Replacements in a minibinder against a bacterial sulfurtransferase

The target is a bacterial sulfurtransferase: MKCVDPCIINSVTLGNKTYLVNDKNYLKNFHDWDERIRDWLASAEQVELSPEHIHIIELLRRLYSQNSKHPVLRMITADMTGRFGAEKGTVKYFHSLFPGGIHQAFLVAGLPMQDSCC

The starting binder is: SKLSKKEKIKIAEDFYDTVDNNVKLSDEKRRELQSLFLRLLTAIEKGKDYSKDMEEILYFIYDNAPEFDKNEEHYRKFRRFVSLLFQ

Folding the sequences together gives this model.
């Protein structure tokens, strides 16, 4: 197996807990994620969290835990339709919440980076 | 500030070129992508609401090239394209 990009690990200390992130700022350990690192990641991404953001983040974590696969956008917008209403269950509304797209949402939700050797 | 039709078309064409040059698609999927972008460009040129056309393209990208935006240059083009939704 060949990793072209060596695993660069940085540490982030918030309160009395230290979190490990890679060079793209993805959380190393899925189960270390909590509200402190969530807020730190969101701030780093210049995303101001609202209850709708938090719902989507929790949905992503639940789906990843259940399926061991990153959710697809259609699953997210379908849930947004059911929870926020059809007007908000759109790609446009999703991007109003996460301007960086689905991978930005994955990062803030502490999902592992897709196709990473780390 | 609001973008002109010409500026919107350039942004859309730049994104199309980036996808076309960097994403491996079957002939059928490539024709679908071309058709989707033609519809978008036509709506922009006519000054029509293009939100639905953009949505279909974004679903296409997420369905067929979910890793496209990991490259820094591709990510920048992607964000610029997405910004058209908020014009």
């Amino acid at each position: 197996m060949k990793c072209v990009d060596p695993c660069i690990i940085n540490s982030v200390t918030l309160g009395n807990k230290t979190y490990l992130v890679n060079d793209k700022n993805y959380l190393k350990n899925f189960h270390d994620w909590d509200e402190r690192i969530r807020d730190w990641l969101a701030s780093a991404e210049q995303v101001e969290l609202s209850p709708e953001h938090i719902h989507i983040i929790e949905l992503l974590r639940r789906l990843y835990s259940q399926n061991s696969k990153h959710p697809v956008l259609r699953m997210i917008t379908a849930d947004m339709t059911g929870r926020f209403g059809a007007e908000k269950g759109t790609v446009k509304y999703f991007h109003s919440l996460f301007p960086g797209g689905i991978h930005q949402a994955f990062l803030v939700a502490g999902l592992p980076m897709q196709d990473s050797c780390c | 500030s609001k973008l002109s039709k010409k500026e919107k078309i350039k942004i859309a064409e730049d994104f199309y070129d980036t996808v076309d040059n960097n994403v491996k698609l079957s002939d059928e999927k490539r024709r679908e992508l071309q058709s989707l972008f033609l519809r978008l460009l036509t709506a922009i040129e006519k000054g029509k609401d293009y939100s639905k056309d953009m949505e279909e393209i974004l679903y296409f990208i997420y369905d067929n090239a979910p890793e496209f935006d990991k490259n820094e240059e591709h990510y920048r083009k992607f964000r610029r394209f997405v910004s058209l939704l908020f014009q």

Every structure and outcome here is computed rather than measured, with each effect judged by comparing predicted interfaces.

Step 1. Would F86Y, in the fifth helix of the starting binder, strengthen its grip on the target?

Prediction: No, the modelled grip weakens. F86 rests against target K92, H95 and S96. Tyrosine stays against K92 and hydrogen bonds to its backbone, but leaves H95 and S96, suggesting that the added hydroxyl does not repay the lost packing. The starting binder remains the working design, which changes only when a replacement improves on it.

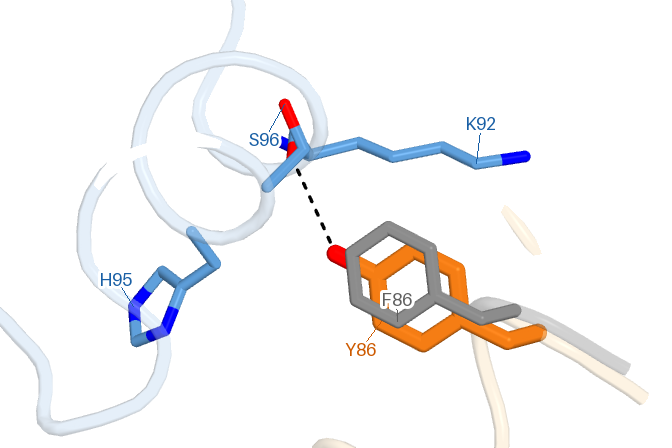
F86Y beside target K92, H95 and S96, with the old side chain gray, the new one orange and target residues blue. Dashes in these pictures mark polar contacts in a single prediction; the text follows the consensus of the predictions, so the two can differ.

Step 2. What does F78Y do to affinity for the target?

Prediction: It lowers the computed affinity. F78, also in the fifth helix, only grazes target H95, G100 and G101. Tyrosine packs against H95 and G101 and hydrogen bonds to H95, while binder Y75 gains a bond to the G100 backbone. However, binder Y62 loses its own packing and hydrogen bond with H95, so the new tyrosine may displace a better partner.

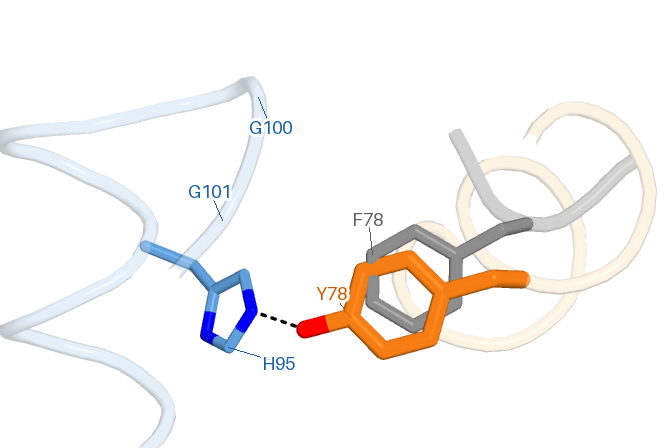
F78Y with target H95, G100 and G101.

Step 3. What consequence would R79W have for target engagement?

Prediction: Probably weaker engagement. In the fifth helix, R79 lies against target P99 and G100, whereas tryptophan meets H95 and G100. Despite gains elsewhere, binder Y62 loses its packing with target H95 and its bond to the I102 backbone, and binder D63 loses its salt bridge to target R74. The bulky ring may unsettle the wider interface.

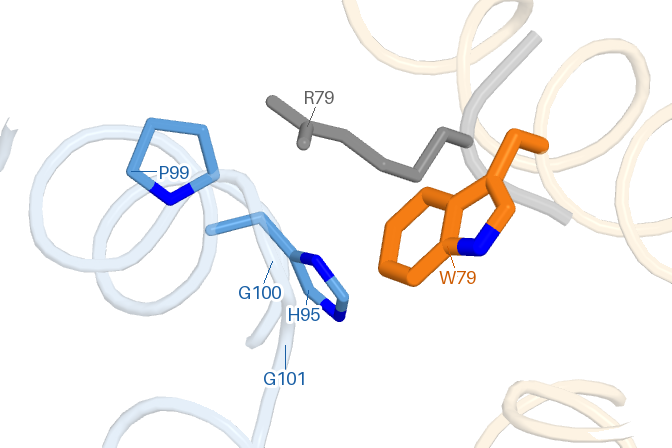
R79W with target H95, P99, G100 and G101.

Step 4. Is E55D expected to enhance or reduce affinity?

Prediction: It is expected to reduce it. E55, in the binder's third helix, touches target V91, and so does aspartate. The charge is kept and the side chain is one carbon shorter, so reach may matter, but the contacts do not explain the loss.

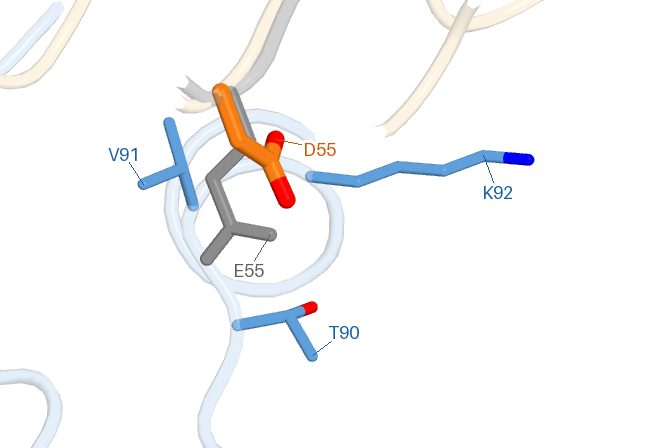
E55D near target T90, V91 and K92.

Step 5. In terms of binding, is F78Q an improvement or a regression over the working design?

Prediction: Neither; it is computed to perform about on par, and F78 stays. Glutamine makes no lasting target contact where phenylalanine made only glancing ones. Binder Y62 loses its bond to the target I102 backbone and binder R79 leaves target P99, with little apparent cost. The ring at 78 seems to contribute little.

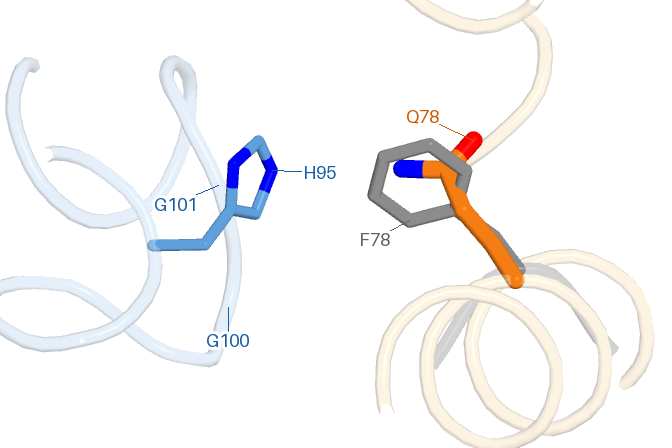
F78Q with target H95, G100 and G101.

Step 6. Would E55L strengthen how the binder holds the target?

Prediction: No, the modelled hold is far weaker. Leucine might seem a natural partner for hydrophobic target V91, which E55 touches, but the variant cannot be placed reliably on the target. Together with E55D, this suggests that the position needs both the length and the polar tip of glutamate.

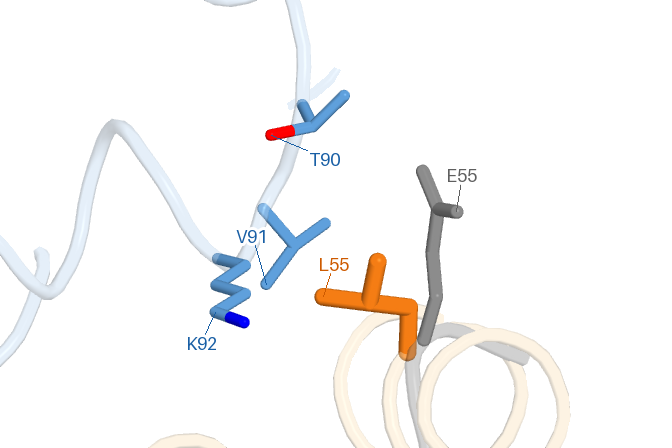
E55L laid onto the earlier design's pose, near target T90, V91 and K92.

Step 7. How does D63N affect affinity for the target?

Prediction: Computed affinity falls. D63, in the third helix, forms a salt bridge with target R74. Asparagine has nearly the same shape but no charge, and it finds no stable partner on the target. The lost attraction to arginine is the likely cause.

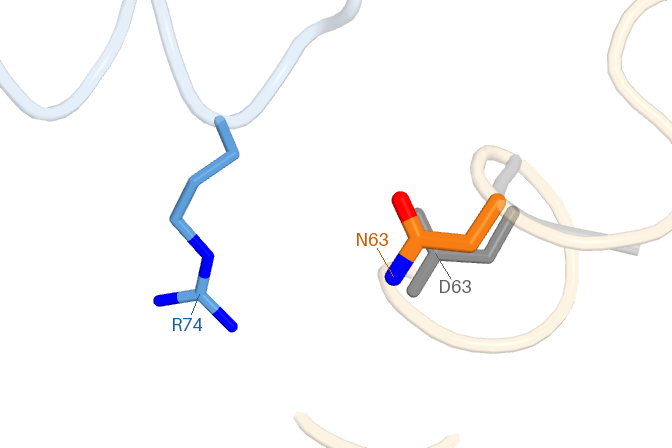
D63N beside target R74.

Step 8. What would F86T mean for target engagement?

Prediction: Probably much weaker engagement. Small, branched threonine replaces the ring that spans target K92, H95 and S96, and no dependable bound arrangement emerges. It presumably cannot cover the same surface.

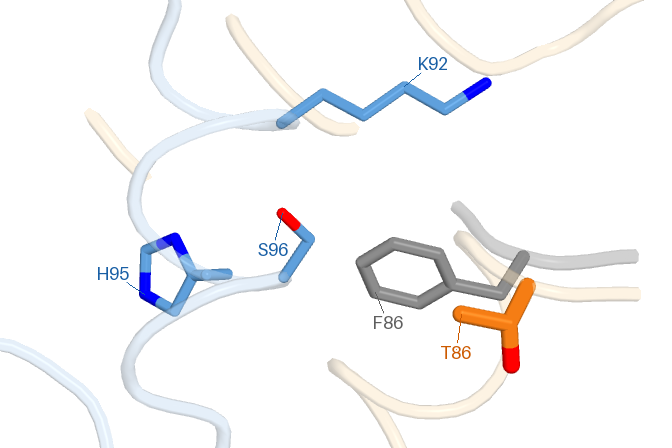
F86T with target K92, H95 and S96.

Step 9. Is V82H expected to be affinity-enhancing or affinity-reducing?

Prediction: It is expected to be strongly reducing. V82 sits a helical turn from binder F86 and presses against target H95. With histidine the binder's placement is uncertain, so new contacts cannot be read. A larger, more polar side chain may not fit the space that valine fills.

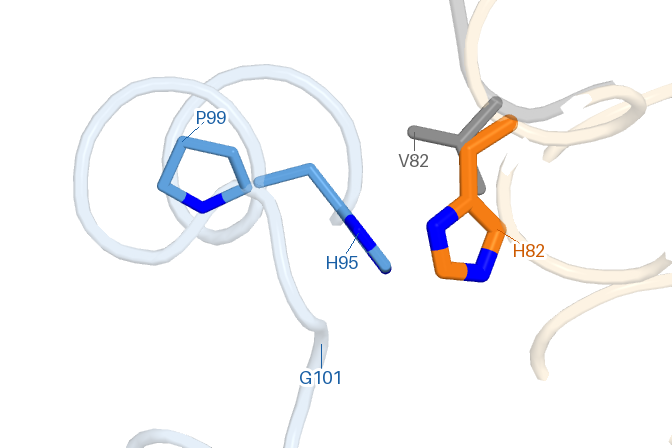
V82H near target H95, P99 and G101.

Step 10. For binding, is F86S an advance or a setback relative to the working design?

Prediction: A large setback in modelled binding. Serine offers even less nonpolar surface than threonine to replace the packing against target K92, H95 and S96, and again the complex has no trustworthy geometry. A small polar residue appears to be a poor substitute here.

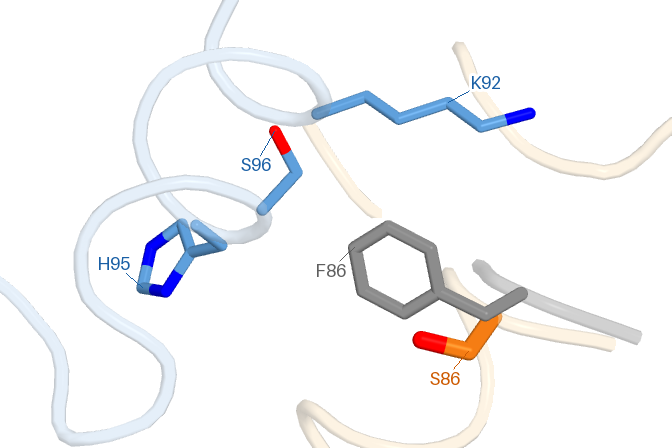
F86S with target K92, H95 and S96.

Step 11. Would F86E tighten the binder's grip?

Prediction: No, the grip is predicted to loosen. Glutamate could in principle pair with target K92, but the binder's position is too uncertain to support such a bridge. The result suggests that a complementary charge is worth less here than phenylalanine's packing across K92, H95 and S96.

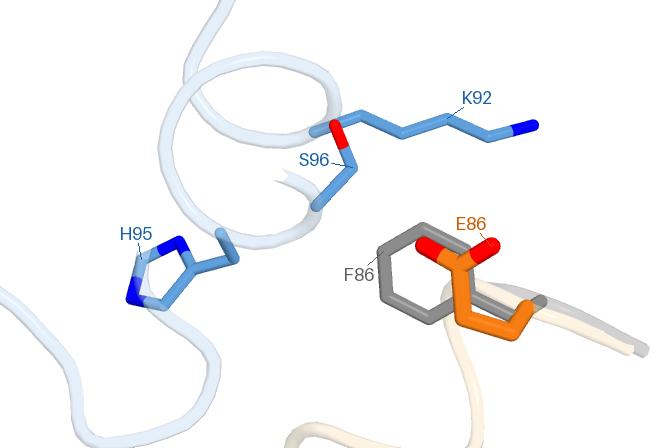
F86E with target K92, H95 and S96.

Step 12. What does D69F do to affinity for the target?

Prediction: It raises the computed affinity, and D69F enters the working design. D69, in the fourth helix, touches and hydrogen bonds to target H103. Phenylalanine keeps only the packing, and binder P66 also loses its backbone bond to H103, but binder Y62 now leans on that histidine. Binder K70 shifts its hydrogen bond from the backbone of target Q114 to that of D115, and packs there too. Aromatic cover around H103 may outweigh the lost polar contacts.

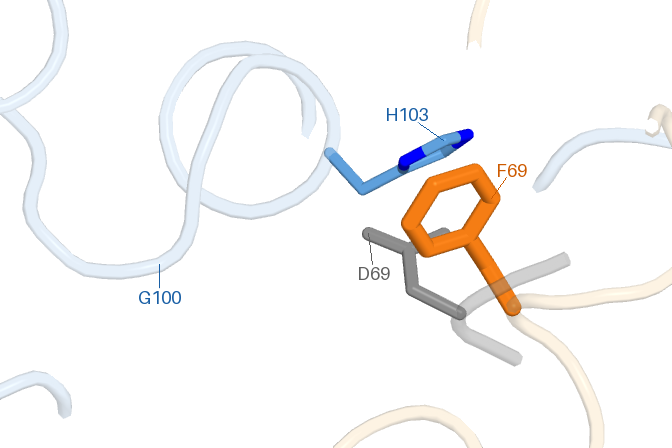
D69F beside target G100 and H103.

Step 13. What consequence would adding F86H have for target engagement?

Prediction: Probably far weaker engagement. Like phenylalanine, histidine lies against target K92, H95 and S96. It adds a hydrogen bond to the K92 backbone, and binder E72 gains a salt bridge with target K24. These contacts do not account for the drop, though a polar ring may be costlier to bury.

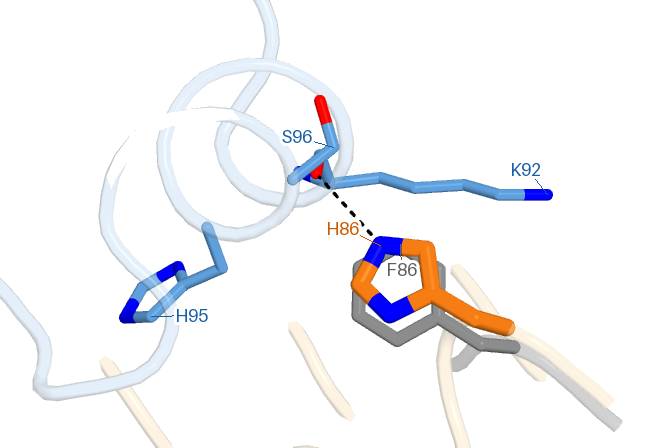
F86H with target K92, H95 and S96.

Step 14. Should Y62M be expected to enhance affinity or reduce it?

Prediction: It is expected to reduce it sharply. From the third helix, Y62 contacts target L73, H95, I102 and H103, and hydrogen bonds to H95 and the I102 backbone. The methionine variant settles into no reliable position, plausibly because its flexible chain supplies neither the ring nor the hydroxyl.

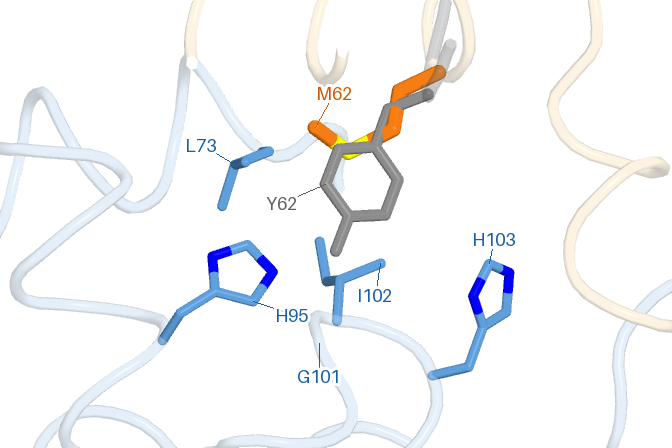
Y62M laid onto the earlier design's pose, among target L73, H95, G101, I102 and H103.

Step 15. In terms of binding, is R79F an improvement or a regression over the working design?

Prediction: An improvement in modelled binding, so R79F is carried forward. Both side chains rest on target G100, where the absence of a side chain may let a flat ring lie close. Binder E55 gains contact with target T90, binder Y75 hydrogen bonds to target H103, and binder K70 trades its bond to the target D115 backbone for a salt bridge. Binder Y62 loses packing with H95 and H103. The benefit may come partly from this rearrangement.

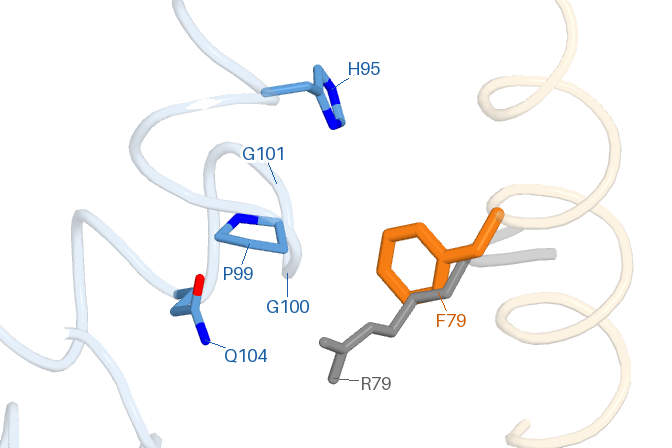
R79F with target H95, P99, G100, G101 and Q104.

Step 16. Would F79W strengthen how the binder grips the target?

Prediction: No, the computed grip is much weaker, and F79 stays. Phenylalanine sits against target G100, whereas tryptophan leaves the bound arrangement in doubt. Since R79W also fared worse, the larger ring system is probably too bulky beside this target loop.

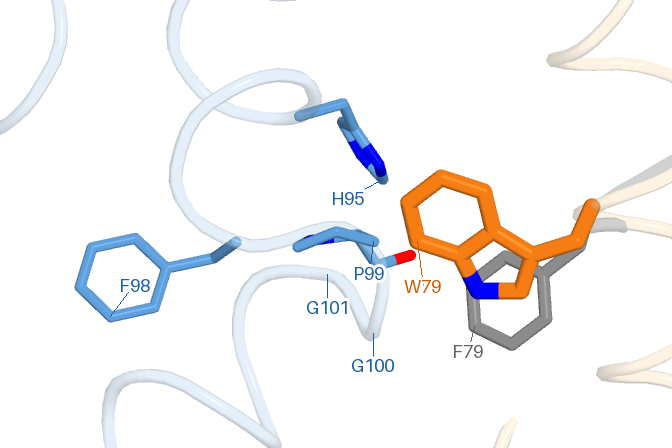
F79W laid onto the earlier design's pose, near target H95, F98, P99, G100 and G101.

The best design in the series is D69F+R79F, which ranks far above the start and has a confidently predicted interface: SKLSKKEKIKIAEDFYDTVDNNVKLSDEKRRELQSLFLRLLTAIEKGKDYSKDMEEILYFIYDNAPEFFKNEEHYRKFFRFVSLLFQ

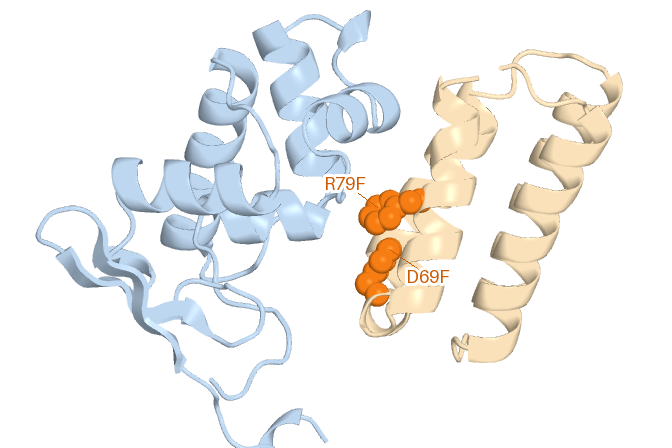
The whole final complex, with the target pale blue, the binder pale orange and the D69F+R79F side chains as orange spheres.

Against this target, the predictions favor a binder that surrounds target H95 with closely fitted aromatic and nonpolar side chains. Binder position 62 prefers tyrosine, which both packs and hydrogen bonds, 82 prefers compact valine, and 86 prefers phenylalanine across target K92, H95 and S96. Phenylalanine is also favored at 69, against target H103, and at 79, against target G100.

Around this core, the predictions favor glutamate at 55, which in the final design hydrogen bonds to the backbone of target V91 and K92. They also prefer aspartate to asparagine at 63, although its salt bridge is not seen in the final interface. Binder L58, Y59, K70, Y75 and L85 contact the target but are untested. The modelled results argue against tryptophan at 79, small or polar residues at 86, histidine at 82, methionine at 62, and aspartate or leucine at 55. Position 78 tolerates glutamine, but tyrosine is disfavored, apparently because its new hydrogen bond comes at the expense of binder Y62.